A helical surface that mixes glutamates with leucines and valines sets a binder two chemical tasks: covering the greasy patches while leaving the charges beside them with partners or access to water. The site here is such a surface, on a symmetrical bis(5'-nucleosyl)-tetraphosphatase from Bacillales.

The target sequence: MVREKILEAVTQAMPSNRVVHTLGVEETAISLSKNFALNLEDVQAAALLHDIVKFEDKNWLKQQILDNYLPTDLLEFHVELWHSHVGAVVAKEQFGITDETVLNAIRFHTTGRDGMSALEKVIYVADLLEPNRQFPGVDFLREQVNKDFHKGFEECVVHSLSYLIKKRVPIYPDSLACYNDVVKGRKREE

The starting 84-residue minibinder: QKRTELAKEVVAYYQRRARKFKKNGISFEDLKHFAQYFRSLRRLIRKYRREEDDEERREKLRRFLAEIREALEEIREVYRRQQQ

Computed backbone of the complex, before any changes:
Amino acid sequence: MVREKILEAVTQAMPSNRVVHTLGVEETAISLSKNFALNLEDVQAAALLHDIVKFEDKNWLKQQILDNYLPTDLLEFHVELWHSHVGAVVAKEQFGITDETVLNAIRFHTTGRDGMSALEKVIYVADLLEPNRQFPGVDFLREQVNKDFHKGFEECVVHSLSYLIKKRVPIYPDSLACYNDVVKGRKREE
Amino acid sequence: QKRTELAKEVVAYYQRRARKFKKNGISFEDLKHFAQYFRSLRRLIRKYRREEDDEERREKLRRFLAEIREALEEIREVYRRQQQ
Repeated sequence: MVREKILEAVTQAMPSNRVVHTLGVEETAISLSKNFALNLEDVQAAALLHDIVKFEDKNWLKQQILDNYLPTDLLEFHVELWHSHVGAVVAKEQFGITDETVLNAIRFHTTGRDGMSALEKVIYVADLLEPNRQFPGVDFLREQVNKDFHKGFEECVVHSLSYLIKKRVPIYPDSLACYNDVVKGRKREE
Repeated sequence: QKRTELAKEVVAYYQRRARKFKKNGISFEDLKHFAQYFRSLRRLIRKYRREEDDEERREKLRRFLAEIREALEEIREVYRRQQQ
């Protein structure tokens, strides 16, 4: 899919400030991808499409989870987790994205998971740290990622999980698996 | 009107990025990527302008194109000064 067609669809799928967020994610992901041997078009596709269905109707998202045999336990969690899984379906069906590496970067961008690929990590970090994000600690995380991507990624995962715990919201198993993977790696490096 | 609001938001984004680079400097790699995004955005806004029937909104879109170009020129100037 040509980038221009994806961008046009993005501009129609979300409010203007979320299009700007999406452009920020693309910019950040490309910058972070310098740390890896990643295909530019893959990075652009994953970044631009990561929120493609975020602003769709909740009932429509639920129906997509059921119709496409996505994990139905998602329905027991906050709707903010649904869009990433449905977004991967839309990326495949409407945009012709067949590379599972790209689809998984969309699918797991909200929660992370155990054993994330380089592209998955890049999109996860870019979504959290793109230039328009403003929250306590964001500049520290940006600094850590710029200093050492892998350690910065770990700090991002810890930050995201800590936020969910403080908000007392249910934590989807993939988010816990992501955190456990990260902290097991830290102990081995000691 | 949605298209005009989008163009406004994107201009503001690039103006914020330009101000940050003016303060902190910019690498060649970041300049290259920023120029690529500028060209892509310019094409999109030009398309919006071609498709816009309302004269006021067409003129507003033209002004936004000029503002985006100015922001990119500022970033290029920052890079050039760093090379001296």

Structures and binding outcomes alike are computed from models, not measured. Each trial makes replacements in the parent, the best binder so far, and is compared with it. Binder positions 2 to 17 discussed here lie in the first helix, and 30 to 48 in the second.

The Arg3Gln + Arg17Lys + Ser40Trp variant, modelled with the target, is a far weaker binder, with no reliable pose. In the parent, binder Arg3 has no steady contact, Arg17 forms a salt bridge with target Glu27, and Ser40 hydrogen-bonds to target Arg3. Lysine's shorter reach or tryptophan's bulk could be responsible.

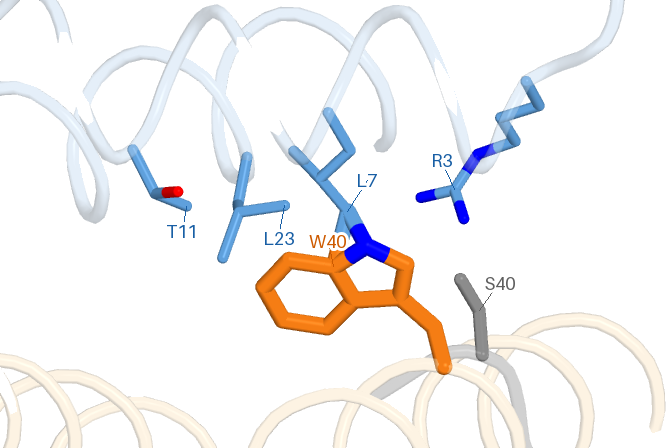
Ser40Trp near target Arg3, Leu7, Thr11 and Leu23, with the old side chain gray, the new one orange and target residues blue. The close-ups each come from a single predicted structure, whose polar contacts are dashed; the discussion ignores those that don't recur across predictions.

Leu44Met + Tyr48Ile is predicted to weaken affinity sharply, and the model cannot place the binder with confidence. Leu44 rests on target Leu7, and Tyr48 hydrogen-bonds to target Thr11. Isoleucine cannot make that bond, while flexible methionine may fit less snugly.

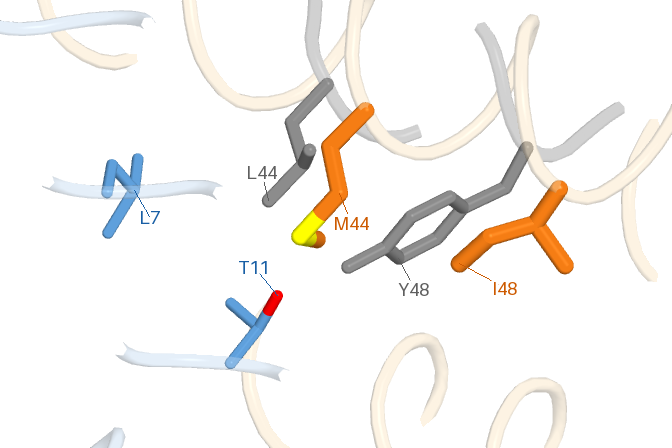
Leu44Met + Tyr48Ile beside target Leu7 and Thr11.

With Arg17Tyr + Lys47His, computed target engagement falls and the pose becomes uncertain. Both replacements remove a positive charge from a salt bridge, Arg17's with target Glu27 and Lys47's with target Glu8. Tyrosine and mostly neutral histidine are probably poor substitutes.

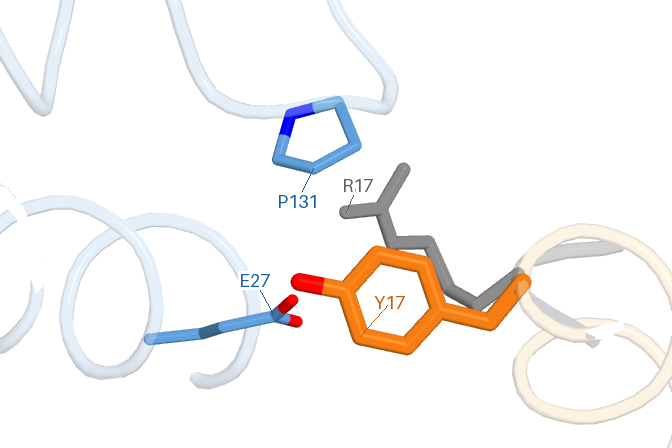
Arg17Tyr, overlaid on the parent's pose, near target Glu27 and Pro131.

Asp30Ala seemingly makes a weaker binder in the model, again without a dependable pose. Asp30 pairs with target Lys34, and alanine presumably gives up that salt bridge while offering little surface in return.

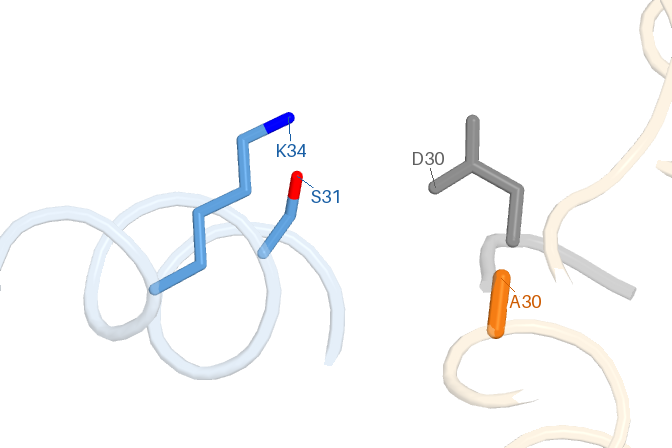
Asp30Ala beside target Ser31 and Lys34.

His33Arg + Lys47Arg greatly lowers predicted affinity, leaving the placement unresolved. His33 lies against target Ile30, where a long, charged arginine may fit badly. Arg47 keeps the charge needed to pair with target Glu8, though this trial cannot separate the two effects.

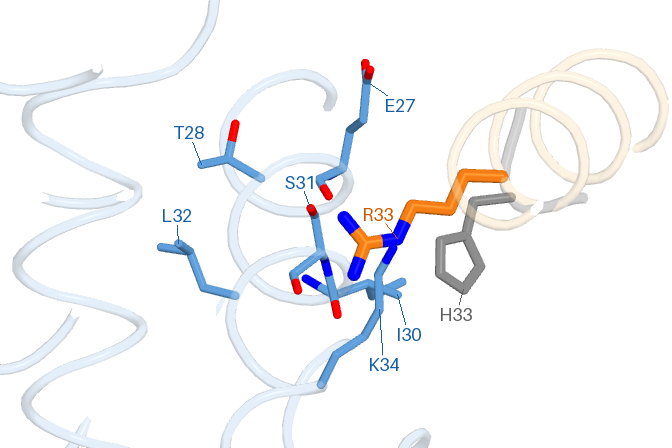
His33Arg, overlaid on the parent's pose, near target Glu27, Ile30, Ser31 and Lys34.

Arg43Leu improves modelled engagement and becomes the parent. Arg43 forms a salt bridge with target Glu4, whereas Leu43 has no lasting contact. Elsewhere, binder Tyr13 picks up target Leu23 and binder Tyr37 leaves target Glu26. The contacts do not clearly explain the gain, but this salt bridge appears dispensable.

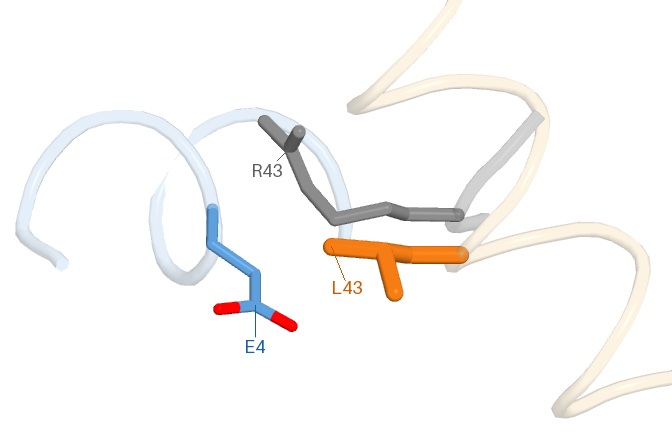
Arg43Leu beside target Glu4.

The Glu5His + Leu6Gln + Tyr13Leu variant is a much weaker predicted binder, and no trustworthy pose emerges. Glu5 only grazes target Ser16, but Leu6 covers target Thr11, Ser16 and Val19. Tyr13 spans target Val20, Leu23, Gly24 and Asn132 and hydrogen-bonds to Glu27. Polar glutamine and smaller leucine plausibly disturb both patches.

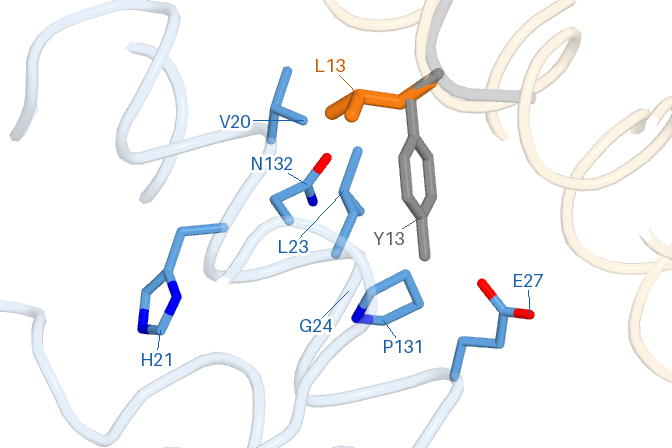
Tyr13Leu, overlaid on the parent's pose, near target Val20, Leu23, Gly24, Glu27 and Asn132.

Asp30Leu + Tyr37Thr + Lys47Arg is predicted to raise affinity greatly, and all three are carried forward. Leu30 trades the salt bridge with target Lys34 for packing against target Glu27, perhaps supplying surface that alanine could not. Where Tyr37 leaned on target Ile30, Thr37 hydrogen-bonds to target Arg3, which binder Ser40 releases. Arg47 keeps the bridge to target Glu8, and binder Leu6 gains a backbone hydrogen bond to target Ser16. No single replacement can claim the credit.

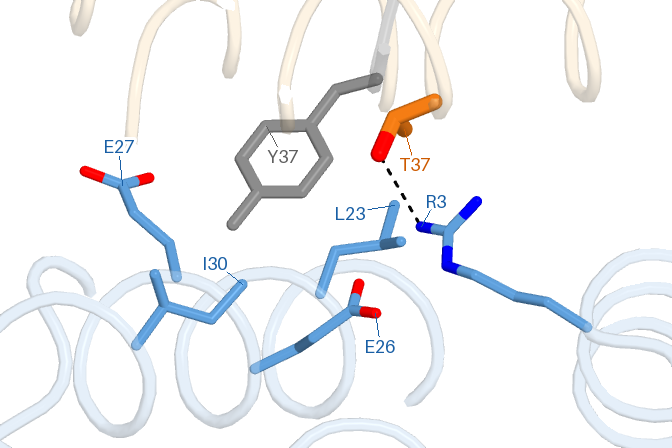
Tyr37Thr among target Arg3, Leu23, Glu26, Glu27 and Ile30.

Phe34Tyr leaves computed engagement about the same and is not kept. The ring still lies against target Glu27, and its new hydroxyl hydrogen-bonds there, but binder Arg17 loses its packing on that residue. The changes may cancel.

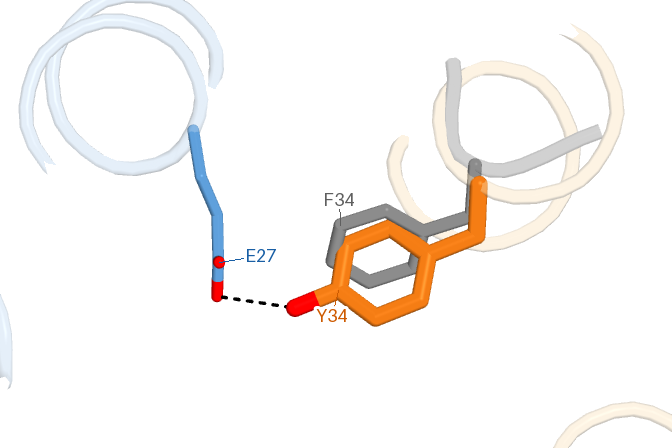
Phe34Tyr beside target Glu27.

Modelled in complex, Glu5Gln + Tyr13Leu + Arg16Lys is a far weaker binder with no settled pose. Position 5 is peripheral, but leucine cannot supply Tyr13's hydrogen bond to target Glu27, and lysine may not reproduce Arg16's bond to target Asn132.

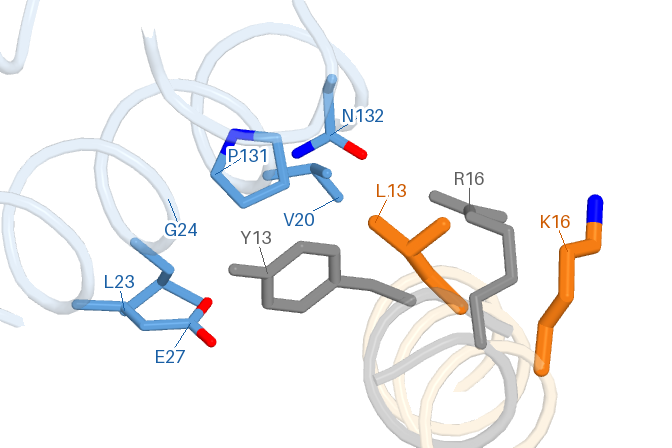
Tyr13Leu + Arg16Lys near target Val20, Leu23, Glu27, Pro131 and Asn132.

Glu5Gln + Leu6Ala cuts predicted affinity steeply. Gln5 brushes target Ser16 just as Glu5 does. Ala6 still reaches target Thr11 and Val19 but loses both the packing and the backbone hydrogen bond with Ser16, while binder Val10 gains contact with target Leu23. The smaller side chain at 6 is the likelier cause.

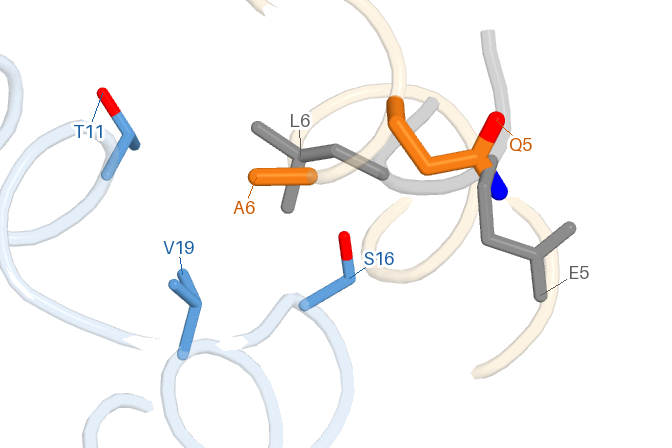
Leu6Ala + Glu5Gln beside target Thr11, Ser16 and Val19.

With Val10Tyr + Tyr13Glu + Ser40Gln, modelled engagement drops heavily and the pose is unreliable. Val10 only skims target Val20 and Leu23, yet tyrosine may crowd them. Glu13 would put a negative charge near target Glu27, and Gln40 may disrupt the hydrogen bond Ser40 now makes to target Glu4.

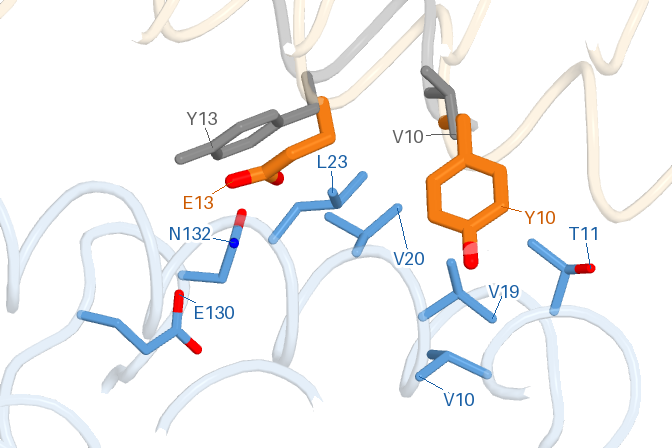
Tyr13Glu + Val10Tyr, overlaid on the parent's pose, near target Val19, Val20, Leu23 and Asn132.

Tyr13Leu + Leu41Met gives a much weaker binder by prediction. Leu13 touches only target Leu23, giving up tyrosine's contacts with target Val20, Gly24, Glu27 and Asn132. Met41 loses Leu41's hold on target Leu7. New contacts from binder Gln36 and Ser40 to target Arg3 apparently cannot compensate.

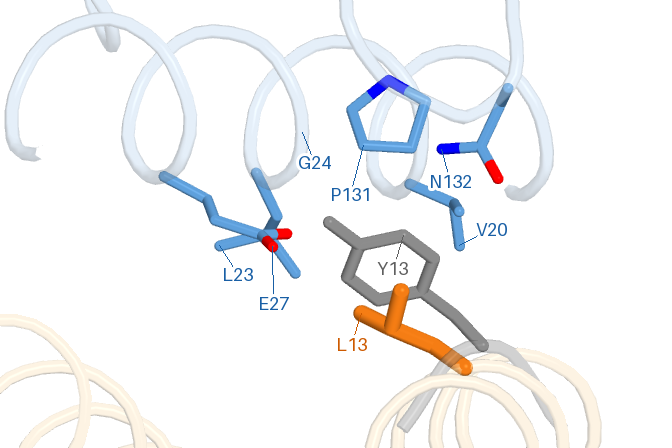
Tyr13Leu near target Val20, Leu23, Gly24, Glu27 and Asn132.

Leu6Glu + Leu41Asp is expected to weaken affinity severely, and the model finds no convincing placement. Both replacements put carboxylates where leucines meet nonpolar surface, at target Val19 and Leu7 respectively. Shielding those charges from water is probably costly.

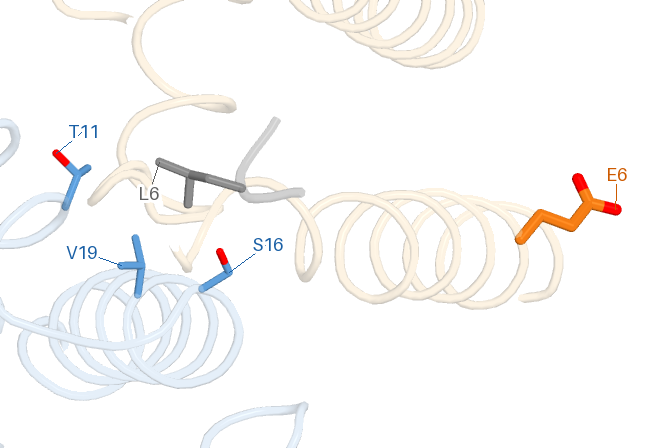
Leu6Glu, overlaid on the parent's pose, beside target Thr11, Ser16 and Val19.

Glu5Asp + His33Asn improves computed engagement, making this the new parent. Asp5 remains marginal at target Ser16. His33 packs against target Glu26 and Ile30, while Asn33 keeps the Ile30 contact and hydrogen-bonds to Glu26. Binder Gln36 and Thr37 gain packing on target Arg3 and Leu23 respectively, and Ser40 loses its bond to target Glu4. The compact amide is a plausible contributor, though it is not tested alone.

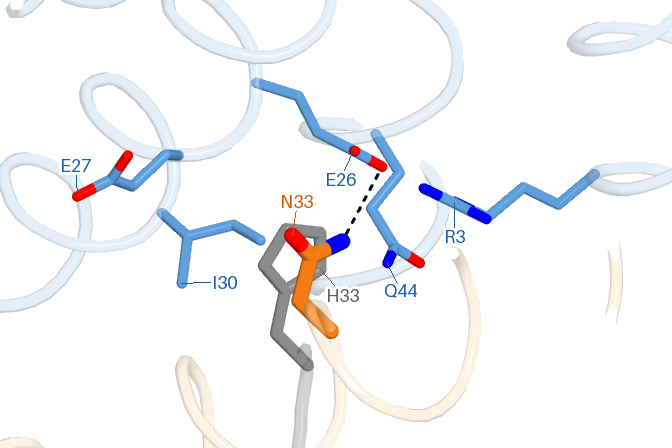
His33Asn among target Arg3, Glu26, Glu27, Ile30 and Gln44.

The Arg47Glu variant is a far weaker binder in the model, with no credible pose. Arg47 forms a salt bridge with target Glu8, so reversing its charge likely turns attraction into repulsion.

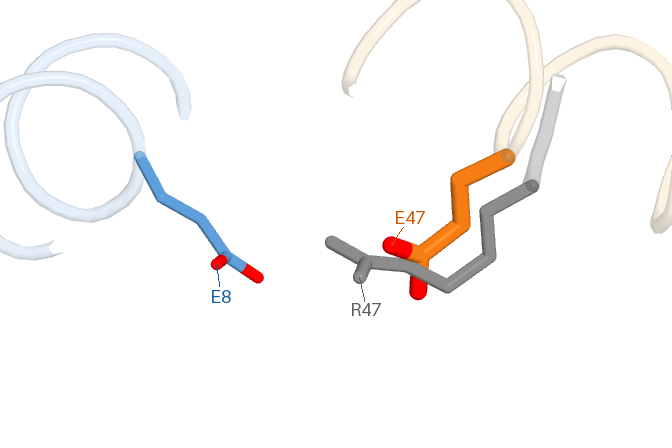
Arg47Glu, overlaid on the parent's pose, beside target Glu8.

Leu44Ser lowers predicted affinity. Leu44 nestles against target Glu8 and Thr11, whereas Ser44 scarcely reaches Glu8. The small, polar serine probably leaves that surface uncovered.

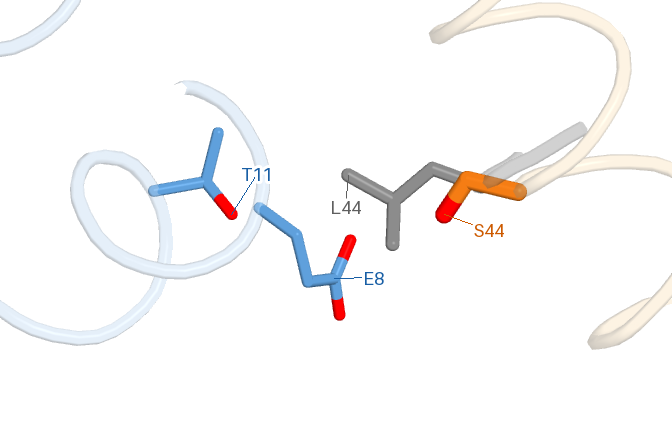
Leu44Ser beside target Glu8 and Thr11.

The best design overall carries Glu5Asp + Asp30Leu + His33Asn + Tyr37Thr + Arg43Leu + Lys47Arg. It is predicted to bind far better than the start, through a confidently modelled interface.

Its sequence: QKRTDLAKEVVAYYQRRARKFKKNGISFELLKNFAQTFRSLRLLIRRYRREEDDEERREKLRRFLAEIREALEEIREVYRRQQQ

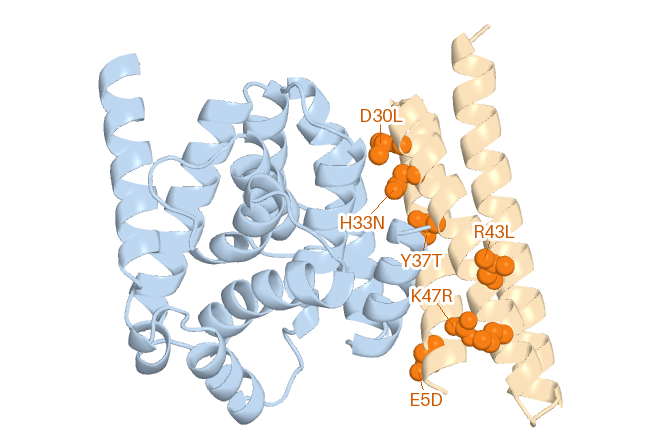
The final complex, with the target pale blue, the binder pale orange and side chains that differ from the start as orange spheres.

On the binder's first helix, the predictions favor leucine at 6, covering target Thr11, Ser16 and Val19, and tyrosine at 13, lying across target Val20, Leu23 and Gly24 and hydrogen-bonding to Glu27. Every variant replacing either fares far worse, though always with other changes present. Binder Arg16 and Arg17 provide long polar side chains that reach target Asn132 and Glu27.

On the second helix, the evidence is most direct for a positive charge at 47, facing target Glu8, and a sizeable nonpolar residue at 44. The best design also sets Leu30 and an aromatic ring at 34 against target Glu27, and offers compact hydrogen bonders, Asn33 and Thr37, to target Glu26 and Arg3. The models argue against shrinking the leucines at 6, 30 and 44, burying acids at 6 or 41, and pointing negative charges at target Glu8 or Glu27. They do not require a partner for every charge, since the best design does without the salt bridges to target Glu4 and Lys34.